# Nanobody mutants against a putative thiol-disulfide isomerase from Gammaproteobacteria

Target sequence: MKKLILPLMVTALLAGCNETTAVNNKDFSPEQKAQIEKIASQYIIEHPEVLVKASETLQKQQMEKQVQSAKQTVVTYADQLIKDAKTPYVGPKDAKVNVIEFFDYQCMFCSKISPIVKQLEAENPDVKFIFKETPIFASRWEASKYAADMGNWIFAHKGSDLYSKYHNAVFASGKDEGKLTKQDINDIATKLGIDISKFDANNSFEGNFQLFSQLGFQGTPALIVMPTDNVTTDNVHIINGYDPQGLKDAIAEVKSNAK

Starting nanobody, numbered sequentially: EVQLVESGGGLVQAGGSLRLFCAASGFTVSTYVMAWLRQAPGKRREWVALIFPDDDIKYADSVKDRFTISRDNAKNTVSLQMNSLKPEDTAIYFCARPENYYRVLWGQGTQVTVSS

The two are predicted to dock like this:
């Protein structure tokens, strides 16, 4: 007869209610963990849109991590970003503020930011604008590679003014998204009075791809706004695509601090 | 902070119409590429419509002539008018500010369900 164990049954009931385990958020019982997993799994099955929202949250976190890592990489590779004599630029060679753009002529977003960058060049004659040819579509559209090599060649042989005219004319052609041809590029250069008979496409942009990859960029346009001297993670700005207001604000902030 | 908030989703019968709205804060919609995308369950997210700062507009072939994207610069909003709706238009619709092909700023999404 088990009726004489009343004190043990009362003690077992108080201990067996698992209030201590249920109240302690650090450790769930095995049964509670299994039920939580079942409820959560069933909720996701019944509400698959939760996976869409979770994916968006993860993407935002990855974007933030990429920006923080990119700032550290800019400090490490500052000279390669702003002091490479072979990289096309406009503005003062010894400027205190730099804008670096990685771009592909056939990128639609690069085409849309191009007139804004041109306006910012005119508004900021004291800023060096550095153009890193980055034909990310070269494997899909050969003319992206050809346009990039032509641009670097024009800068090397004709200087900043003709490079800038070439650069802007290619974007103004409206021939992005696979529409650009080698003939279009040759016609643009020839119309500018450039003798291209000595031009030789030679993958002149490979260093730009190495920097682009180390910075964690995946798409164009990608821009960096930074001072020439005393580069830190606090005074570098990363613009991961088409963001004209962010670009304008970054230029103003870096200029203010470089004085 | 940049935010995109969609509204106007719901249940609609095939052949009906629905208008989606996107309220933007932290930036001016008229100076950015703005878009609507959609994602059906188990499908990849797809572009529906784009509107550019120069008012160039692009539509996916599947929605062309049925959907109209527009921008109200005074209200800082983007809209999607959806006419002649089909069951295959059932999806979560997202307002977006694409910065490049790989980096897109999303709204929360709004469910559109088209019953036959």
């Amino acid at each position: 007869m088990k009726k004489l164990i009343l004190p043990l049954m009362v003690t077992a009931l108080l201990a067996g209610c698992n209030e201590t385990t249920a109240v302690n958020n650090k450790d769930f019982s095995p049964e509670q963990k299994a039920q939580i997993e079942k409820i959560a799994s069933q909720y996701i099955i019944e509400h698959p849109e939760v996976l869409v929202k979770a994916s968006e949250t993860l993407q935002k976190q990855q974007m933030e991590k990429q920006v923080q890592s990119a700032k550290q990489t800019v400090v490490t590779y500052a000279d390669q970003l702003i002091k490479d004599a072979k990289t096309p630029y406009v503005g003062p060679k010894d400027a205190k503020v730099n804008v670096i753009e990685f771009f592909d002529y056939q990128c639609m977003f690069c085409s849309k930011i191009s007139p804004i960058v041109k306006q910012l060049e005119a508004e900021n004659p004291d800023v060096k604008f550095i153009f890193k040819e980055t034909p990310i579509f070269a494997s899909r559209w050969e003319a992206s590679k050809y346009a990039a090599d032509m641009g670097n060649w024009i800068f090397a042989h004709k200087g900043s003014d003709l490079y800038s005219k070439y650069h802007n004319a290619v974007f103004a052609s409206g021939k992005d998204e696979g529409k650009l041809t080698k003939q279009d590029i040759n016609d643009i250069a020839t119309k500018l009075g450039i003798d291209i008979s000595k031009f030789d496409a030679n993958n002149s942009f490979e260093g730009n791809f190495q920097l682009f990859s180390q910075l964690g960029f995946q798409g164009t346009p990608a821009l960096i706004v930074m001072p020439t001297d005393n580069v830190t993670t606090d005074n570098v700005h990363i613009i991961n695509g088409y963001d004209p207001q962010g670009l304008k604000d970054a230029i103003a902030e870096v200029k203010s601090n470089a004085k | 902070e940049v935010q995109l908030v969609e509204s106007g989703g719901g249940l609609v019968q095939a052949g009906g119409s629905l208008r989606l709205f996107c309220a933007a804060s932290g930036f001016t919609v008229s100076t950015y590429v703005m878009a609507w995308l959609r994602q059906a369950p188990g499908k990849r997210r797809e572009w529906v419509a784009l509107i550019f700062p120069d008012d160039d507009i692009k539509y996916a072939d599947s929605v062309k002539d049925r959907f109209t994207i527009s921008r109200d610069n005074a209200k800082n909003t983007v809209s999607l008018q959806m006419n002649s709706l089909k069951p295959e238009d059932t999806a979560i619709y997202f307002c977006a500010r694409p910065e490049n092909y790989y980096r897109v700023l999303w709204g929360q999404g709004t469910q559109v369900t088209v019953s036959s």

All structures and binding outcomes described here come from computation, not from experiment.

## 1. Mutant D54W

Asp54, in the nanobody's CDR2, formed a salt bridge with target Lys112. Replacing it with tryptophan gave a far poorer predicted binder than the starting design, which remained the current lead. The mutant could not be placed reliably, probably because a bulky, neutral ring cannot supply the lost charge pairing.

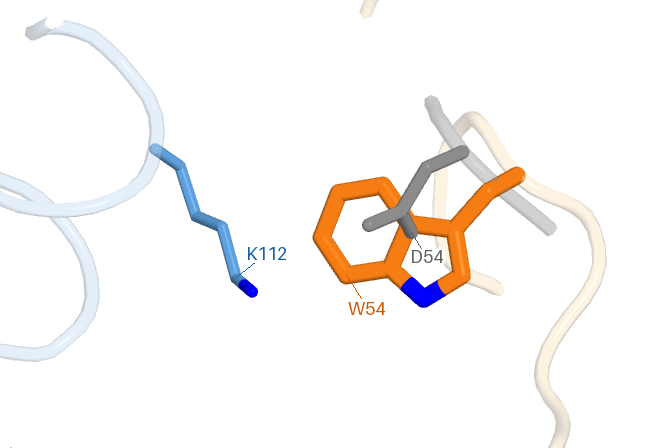
D54W beside target Lys112, with the old side chain gray, the new one orange and target residues blue. The close-ups each come from a single predicted structure, whose polar contacts are dashed; the text follows the consensus of the predictions, so the two can differ.

## 2. Mutant F52E/R103G

Phe52 (CDR2) lay against target Met108 and Lys112, while Arg103 (CDR3) touched target Met63 and Asn240 and hydrogen-bonded to Gln66. The double mutant was a far poorer predicted binder and was dropped. No dependable pose emerged. A carboxylate may suit the nonpolar Met108 poorly, but the two mutations could not be separated.

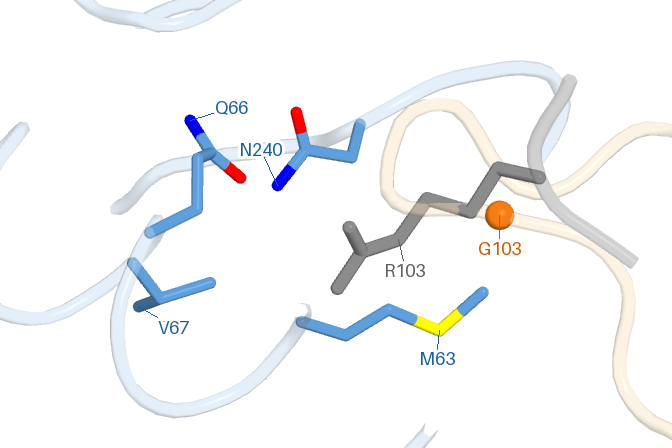
R103G overlaid on the earlier pose, near target Met63, Gln66, Val67 and Asn240.

## 3. Mutant Y102F/R103N

In CDR3, Tyr102 rested on target Gln218 and Gly219, and Arg103 reached target Met63, Gln66 and Asn240. Predicted binding was essentially unchanged, so the current lead stood. Phe102 kept the same contacts, and Asn103 hydrogen-bonded to the target's Asn240 backbone. Neither the hydroxyl nor the long arginine appeared essential.

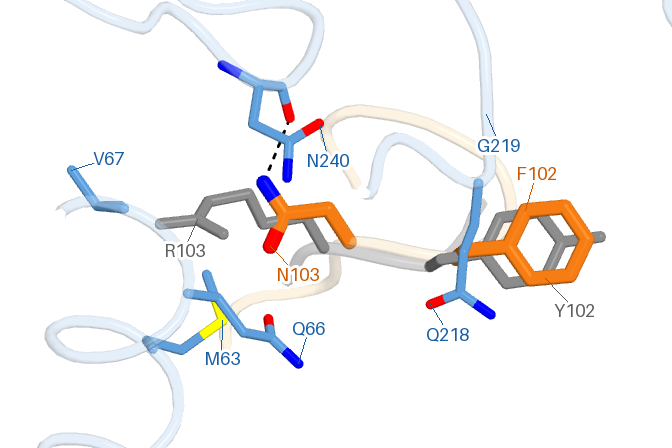
Y102F and R103N with target Met63, Gln66, Gln218, Gly219 and Asn240.

## 4. Mutant F52W/Y101F

Phe52 touched target Met108 and Lys112. Tyr101 (CDR3) met target Met108, Phe109 and Phe137 and hydrogen-bonded to Glu177. This pair produced a better predicted binder, which became the current lead. Trp52 retained the old contacts and added target Phe109 and Tyr242, while Phe101 kept only Met108 and Phe109. Fuller coverage of this hydrophobic patch may have outweighed the lost hydrogen bond, although neither mutation was tested alone.

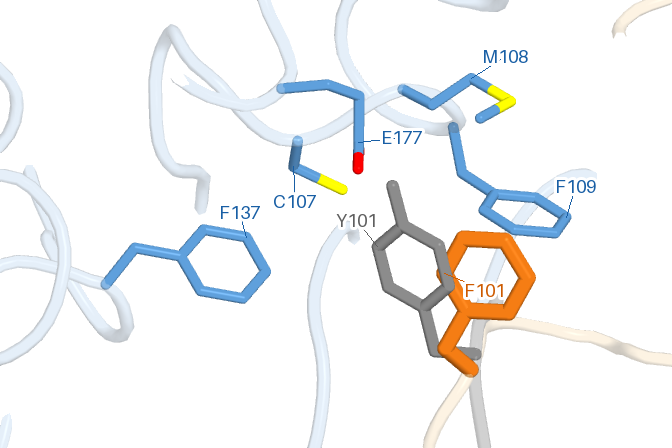
Y101F among target Met108, Phe109, Phe137 and Glu177.

## 5. Mutant F101M/R103L

Phe101 covered target Met108 and Phe109, and Arg103 contacted target Met63, Gln66 and Asn240. The mutant was neither a better nor a poorer predicted binder, and it was not retained. Met101 touched both of the ring's partners, suggesting that a flexible nonpolar side chain could serve there. Leu103 kept only target Asn240.

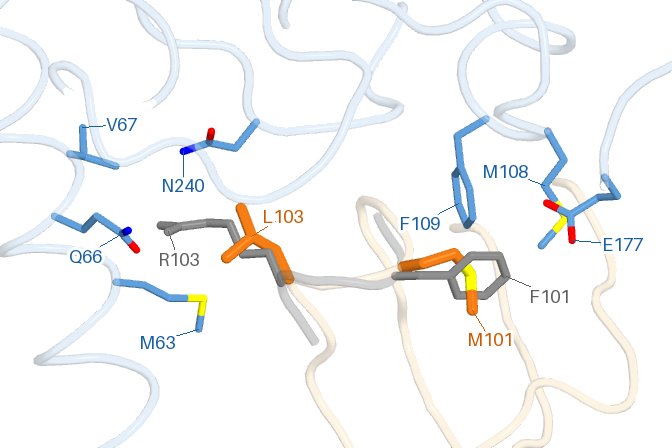
F101M and R103L with target Met63, Gln66, Met108, Phe109 and Asn240.

## 6. Mutant F101Y/R103S

The same two residues were changed, Phe101 on the target's Met108–Phe109 patch and Arg103 beside target Met63, Gln66 and Asn240. A comparable predicted binder resulted, leaving the current lead in place. Tyr101 recovered target Phe137 and the hydrogen bond to Glu177, whereas Ser103 only grazed the target. This hinted that Trp52 mattered more than Phe101 in mutant 4, though the change at 103 clouded the comparison.

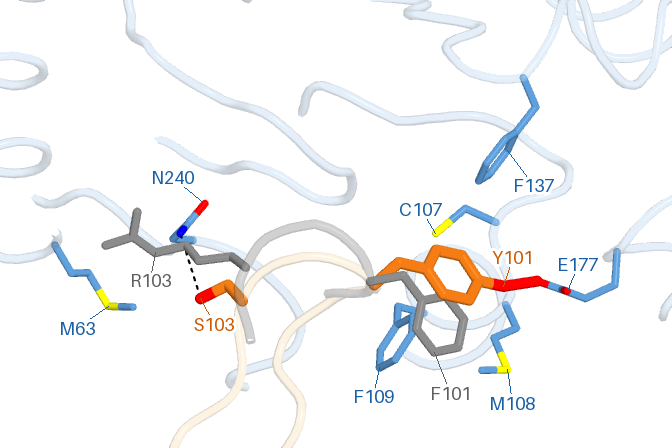
F101Y and R103S with target Met63, Met108, Phe109, Phe137, Glu177 and Asn240.

## 7. Mutant E99Y

Glu99 (CDR3) touched target Asn240 and shared a backbone-to-backbone hydrogen bond with target Tyr242. Tyrosine made little difference to predicted binding and was not adopted. It lay against target Gly241 and preserved the hydrogen bond, which requires no particular side chain.

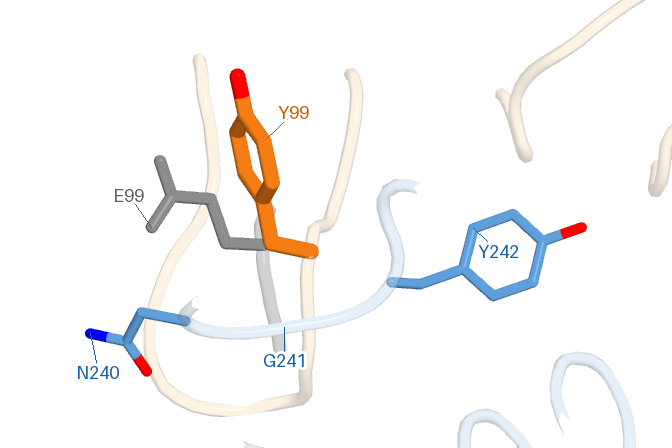
E99Y beside target Asn240, Gly241 and Tyr242.

## 8. Mutant W52V

Trp52 spanned target Met108, Phe109, Lys112 and Tyr242. With valine, the nanobody was a far poorer predicted binder, and tryptophan was kept. The model found no convincing pose. Valine is probably too short to bridge these residues, so hydrophobicity without size seemed insufficient.

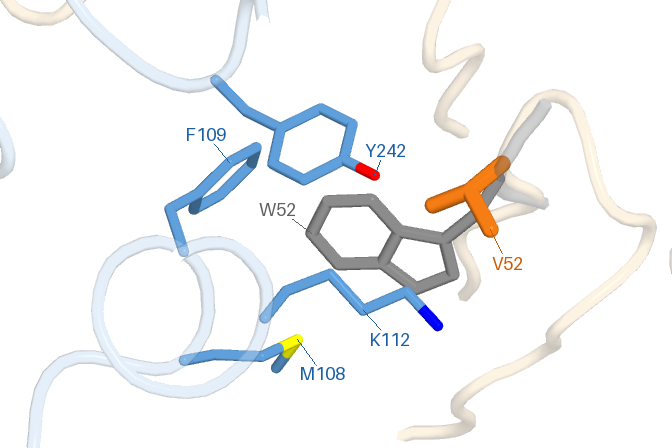
W52V overlaid on the earlier pose, facing target Met108, Phe109, Lys112 and Tyr242.

## 9. Mutant D56W/E99Y

Asp56 (CDR2) made a second salt bridge to target Lys112, and Glu99 adjoined target Asn240 and Tyr242. Together the mutations gave a poorer predicted binder, which was discarded. Trp56 leaned on target Met108 and Lys112, and Tyr99 on Gly241 and Asp243. Because E99Y alone had been neutral, D56W was the likely cause, its packing apparently an inadequate substitute for the salt bridge.

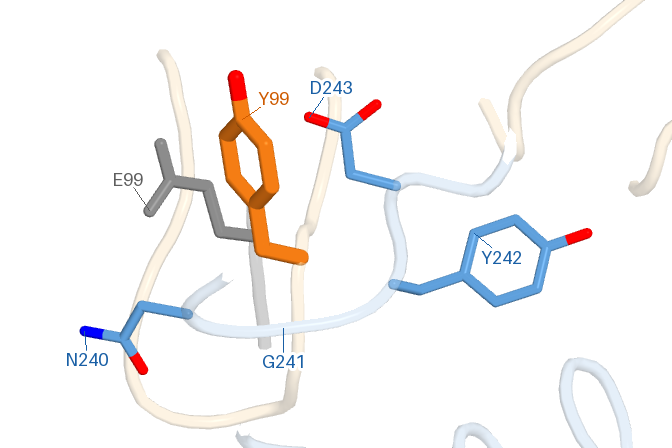
E99Y with target Asn240, Gly241, Tyr242 and Asp243.

## 10. Mutant E99S

Glu99 again started from its contact with target Asn240 and its backbone bond to Tyr242. Serine yielded a better predicted binder and was carried forward in the current lead. Ser99 kept that bond and touched target Gly241. Elsewhere, nanobody Trp47 gained a hydrogen bond to target Glu177, and Lys58 a salt bridge to target Asp176. Since tyrosine had also removed the charge without benefit, serine's small size may have helped the nanobody settle.

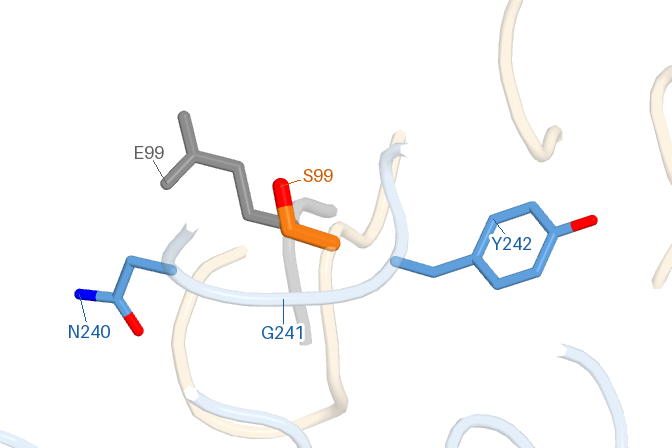
E99S beside target Asn240, Gly241 and Tyr242.

## 11. Mutant L50I/P98S

Leu50 (CDR2) contacted target Met108 and Phe109, and Pro98 (CDR3) also met Phe109. This mutant was a poorer predicted binder and was set aside. Ile50 kept both contacts, but Ser98 scarcely reached the ring. Reduced nonpolar cover of target Phe109 was a plausible reason, although isoleucine's different branching could have contributed.

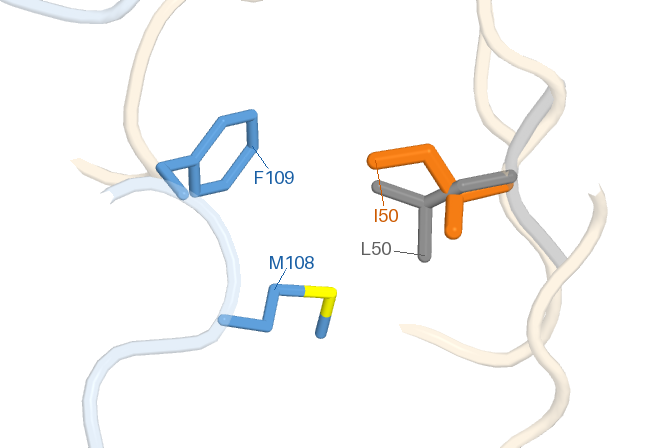
L50I against target Met108 and Phe109.

## 12. Mutant D56L

Asp56 was paired with target Lys112. Leucine made the nanobody a far poorer predicted binder, so aspartate stayed. No trustworthy pose was obtained. Like tryptophan, leucine removed the charge, and it may have offered less compensating surface.

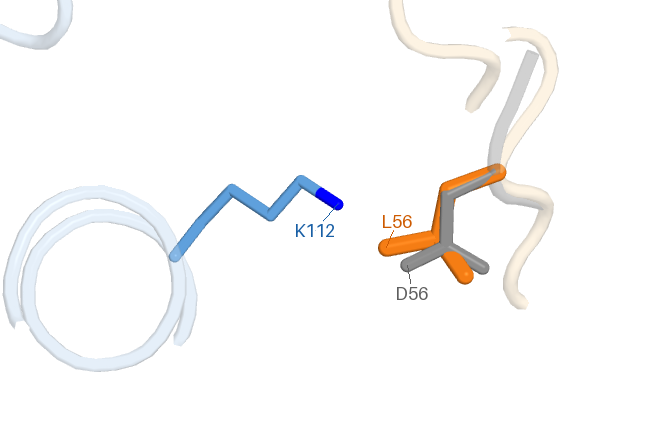
D56L overlaid on the earlier pose, near target Lys112.

## 13. Mutant K58R/P98M

Lys58 (CDR2) touched target Met108 and formed a salt bridge with Asp176, while Pro98 sat on target Phe109. The combination was a better predicted binder and took over as the current lead. Arg58 kept both interactions, despite lying near the like-charged target Lys179, and Met98 stayed on Phe109. With the partners unchanged, the contacts did not clearly explain the gain, and neither mutation could be credited alone.

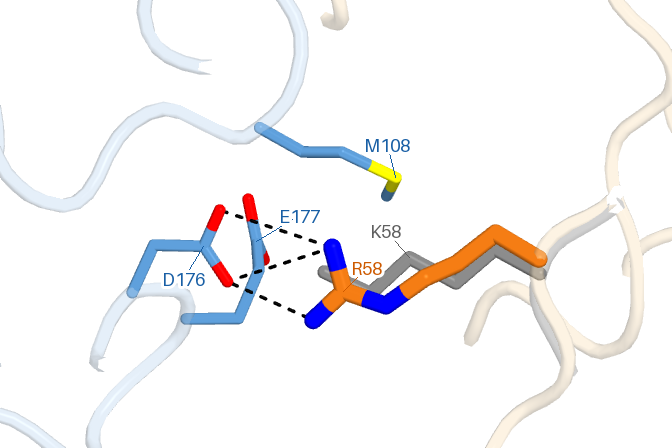
K58R with target Met108, Asp176 and Glu177.

## 14. Mutant R58H/R103E

Arg58 engaged target Met108 and Asp176, and Arg103 touched target Asn240 and hydrogen-bonded to its backbone. A poorer predicted binder resulted, and both arginines were retained. His58 kept Met108 but lost the salt bridge, and nanobody Asp61 lost its own to target Lys179. Glu103 still hydrogen-bonded to Asn240. Given the earlier tolerance at 103, the lost bridges were the likelier cause, though the charge reversal may also have mattered.

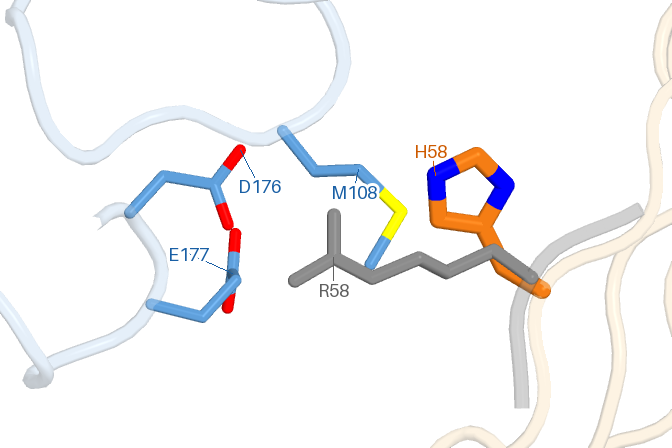
R58H with target Met108, Asp176 and Glu177.

## 15. Mutant D54Y/D56G

Both aspartates formed salt bridges with target Lys112. Without them, the mutant was a far poorer predicted binder and went no further. Its placement was uncertain, consistent with the earlier indications that this lysine needed both acidic partners.

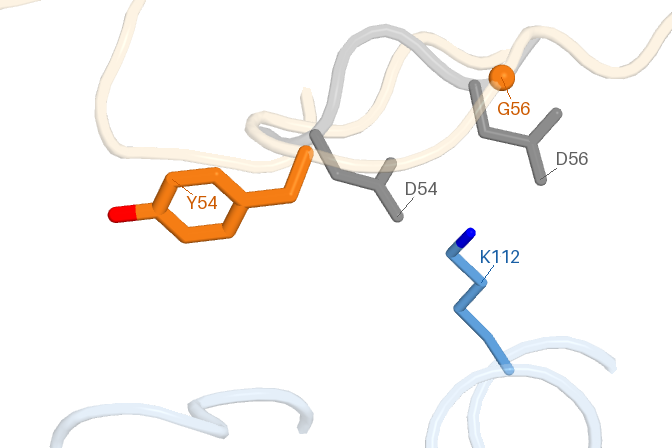
D54Y and D56G overlaid on the earlier pose, near target Lys112.

## 16. Mutant I57T

Ile57 (CDR2) had no persistent contact with the target. Threonine gave an equivalent predicted binder, and the current lead was unchanged. Thr57 also made no lasting contact, which probably explained the indifference.

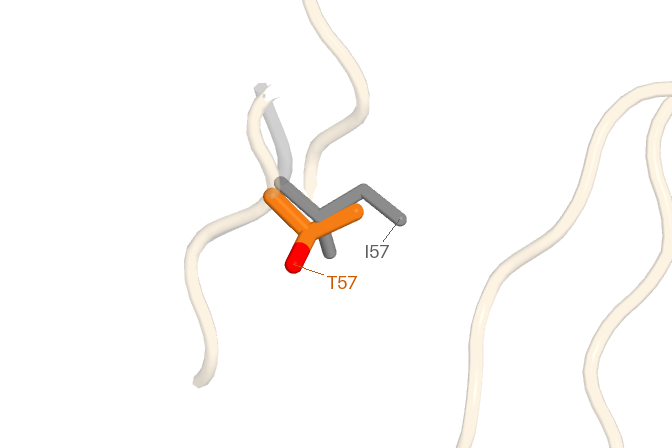
I57T, with no target residue near enough to be drawn.

## 17. Mutant V33Y/L50Q

Val33 (CDR1) touched target Phe109 and Tyr242, and Leu50 touched target Met108 and Phe109. The mutant proved a far poorer predicted binder and was rejected. The pose shifted: Tyr33 kept only Phe109, Gln50 lost steady contact, and nanobody Arg58 parted from target Met108 and Asp176. Crowding at 33, polarity at 50, or both may have disrupted the hydrophobic core.

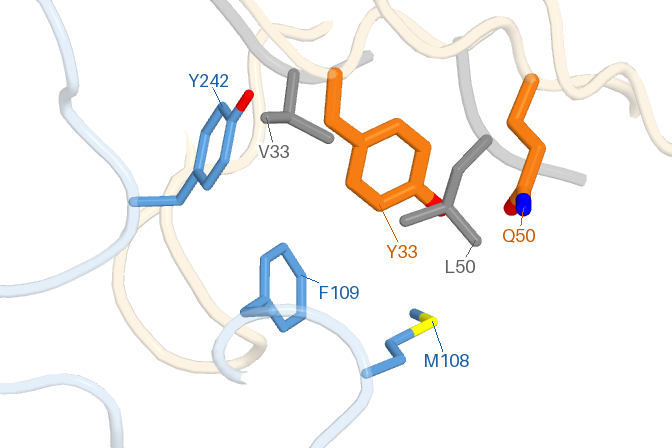
V33Y and L50Q with target Met108, Phe109 and Tyr242.

## Final design and the target's preferences

Mutant 13 was the best overall. It carried F52W, K58R, P98M, E99S and Y101F and was a far better predicted binder than the starting nanobody, with a confidently modelled interface.

Final sequence: EVQLVESGGGLVQAGGSLRLFCAASGFTVSTYVMAWLRQAPGKRREWVALIWPDDDIRYADSVKDRFTISRDNAKNTVSLQMNSLKPEDTAIYFCARMSNFYRVLWGQGTQVTVSS

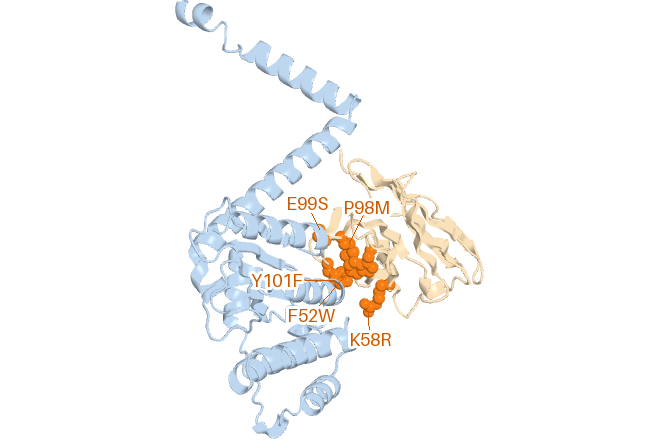
The final complex, with the target pale blue, the nanobody pale orange and side chains that differ from the start as orange spheres.

The predictions favored broad hydrophobic cover of the target's helical Met108 and Phe109 and the nearby Tyr242. On the nanobody, this meant a large aromatic at 52, supported by Val33, Leu50 and Met98, with phenylalanine, methionine or tyrosine acceptable at 101. Around this core, they favored aspartates at both 54 and 56 for target Lys112, a positive side chain at 58 for target Asp176, and a small serine at 99, whose backbone bonded to target Tyr242. Nanobody positions 57, 102 and 103 appeared more permissive.

The predictions disfavored removing either aspartate or shrinking residue 52 to valine. Mutants that placed polar side chains at 50, 52 or 98, added bulk at 33 or removed the charge at 58 were also poorer predicted binders, although each of those changes was tested only alongside another.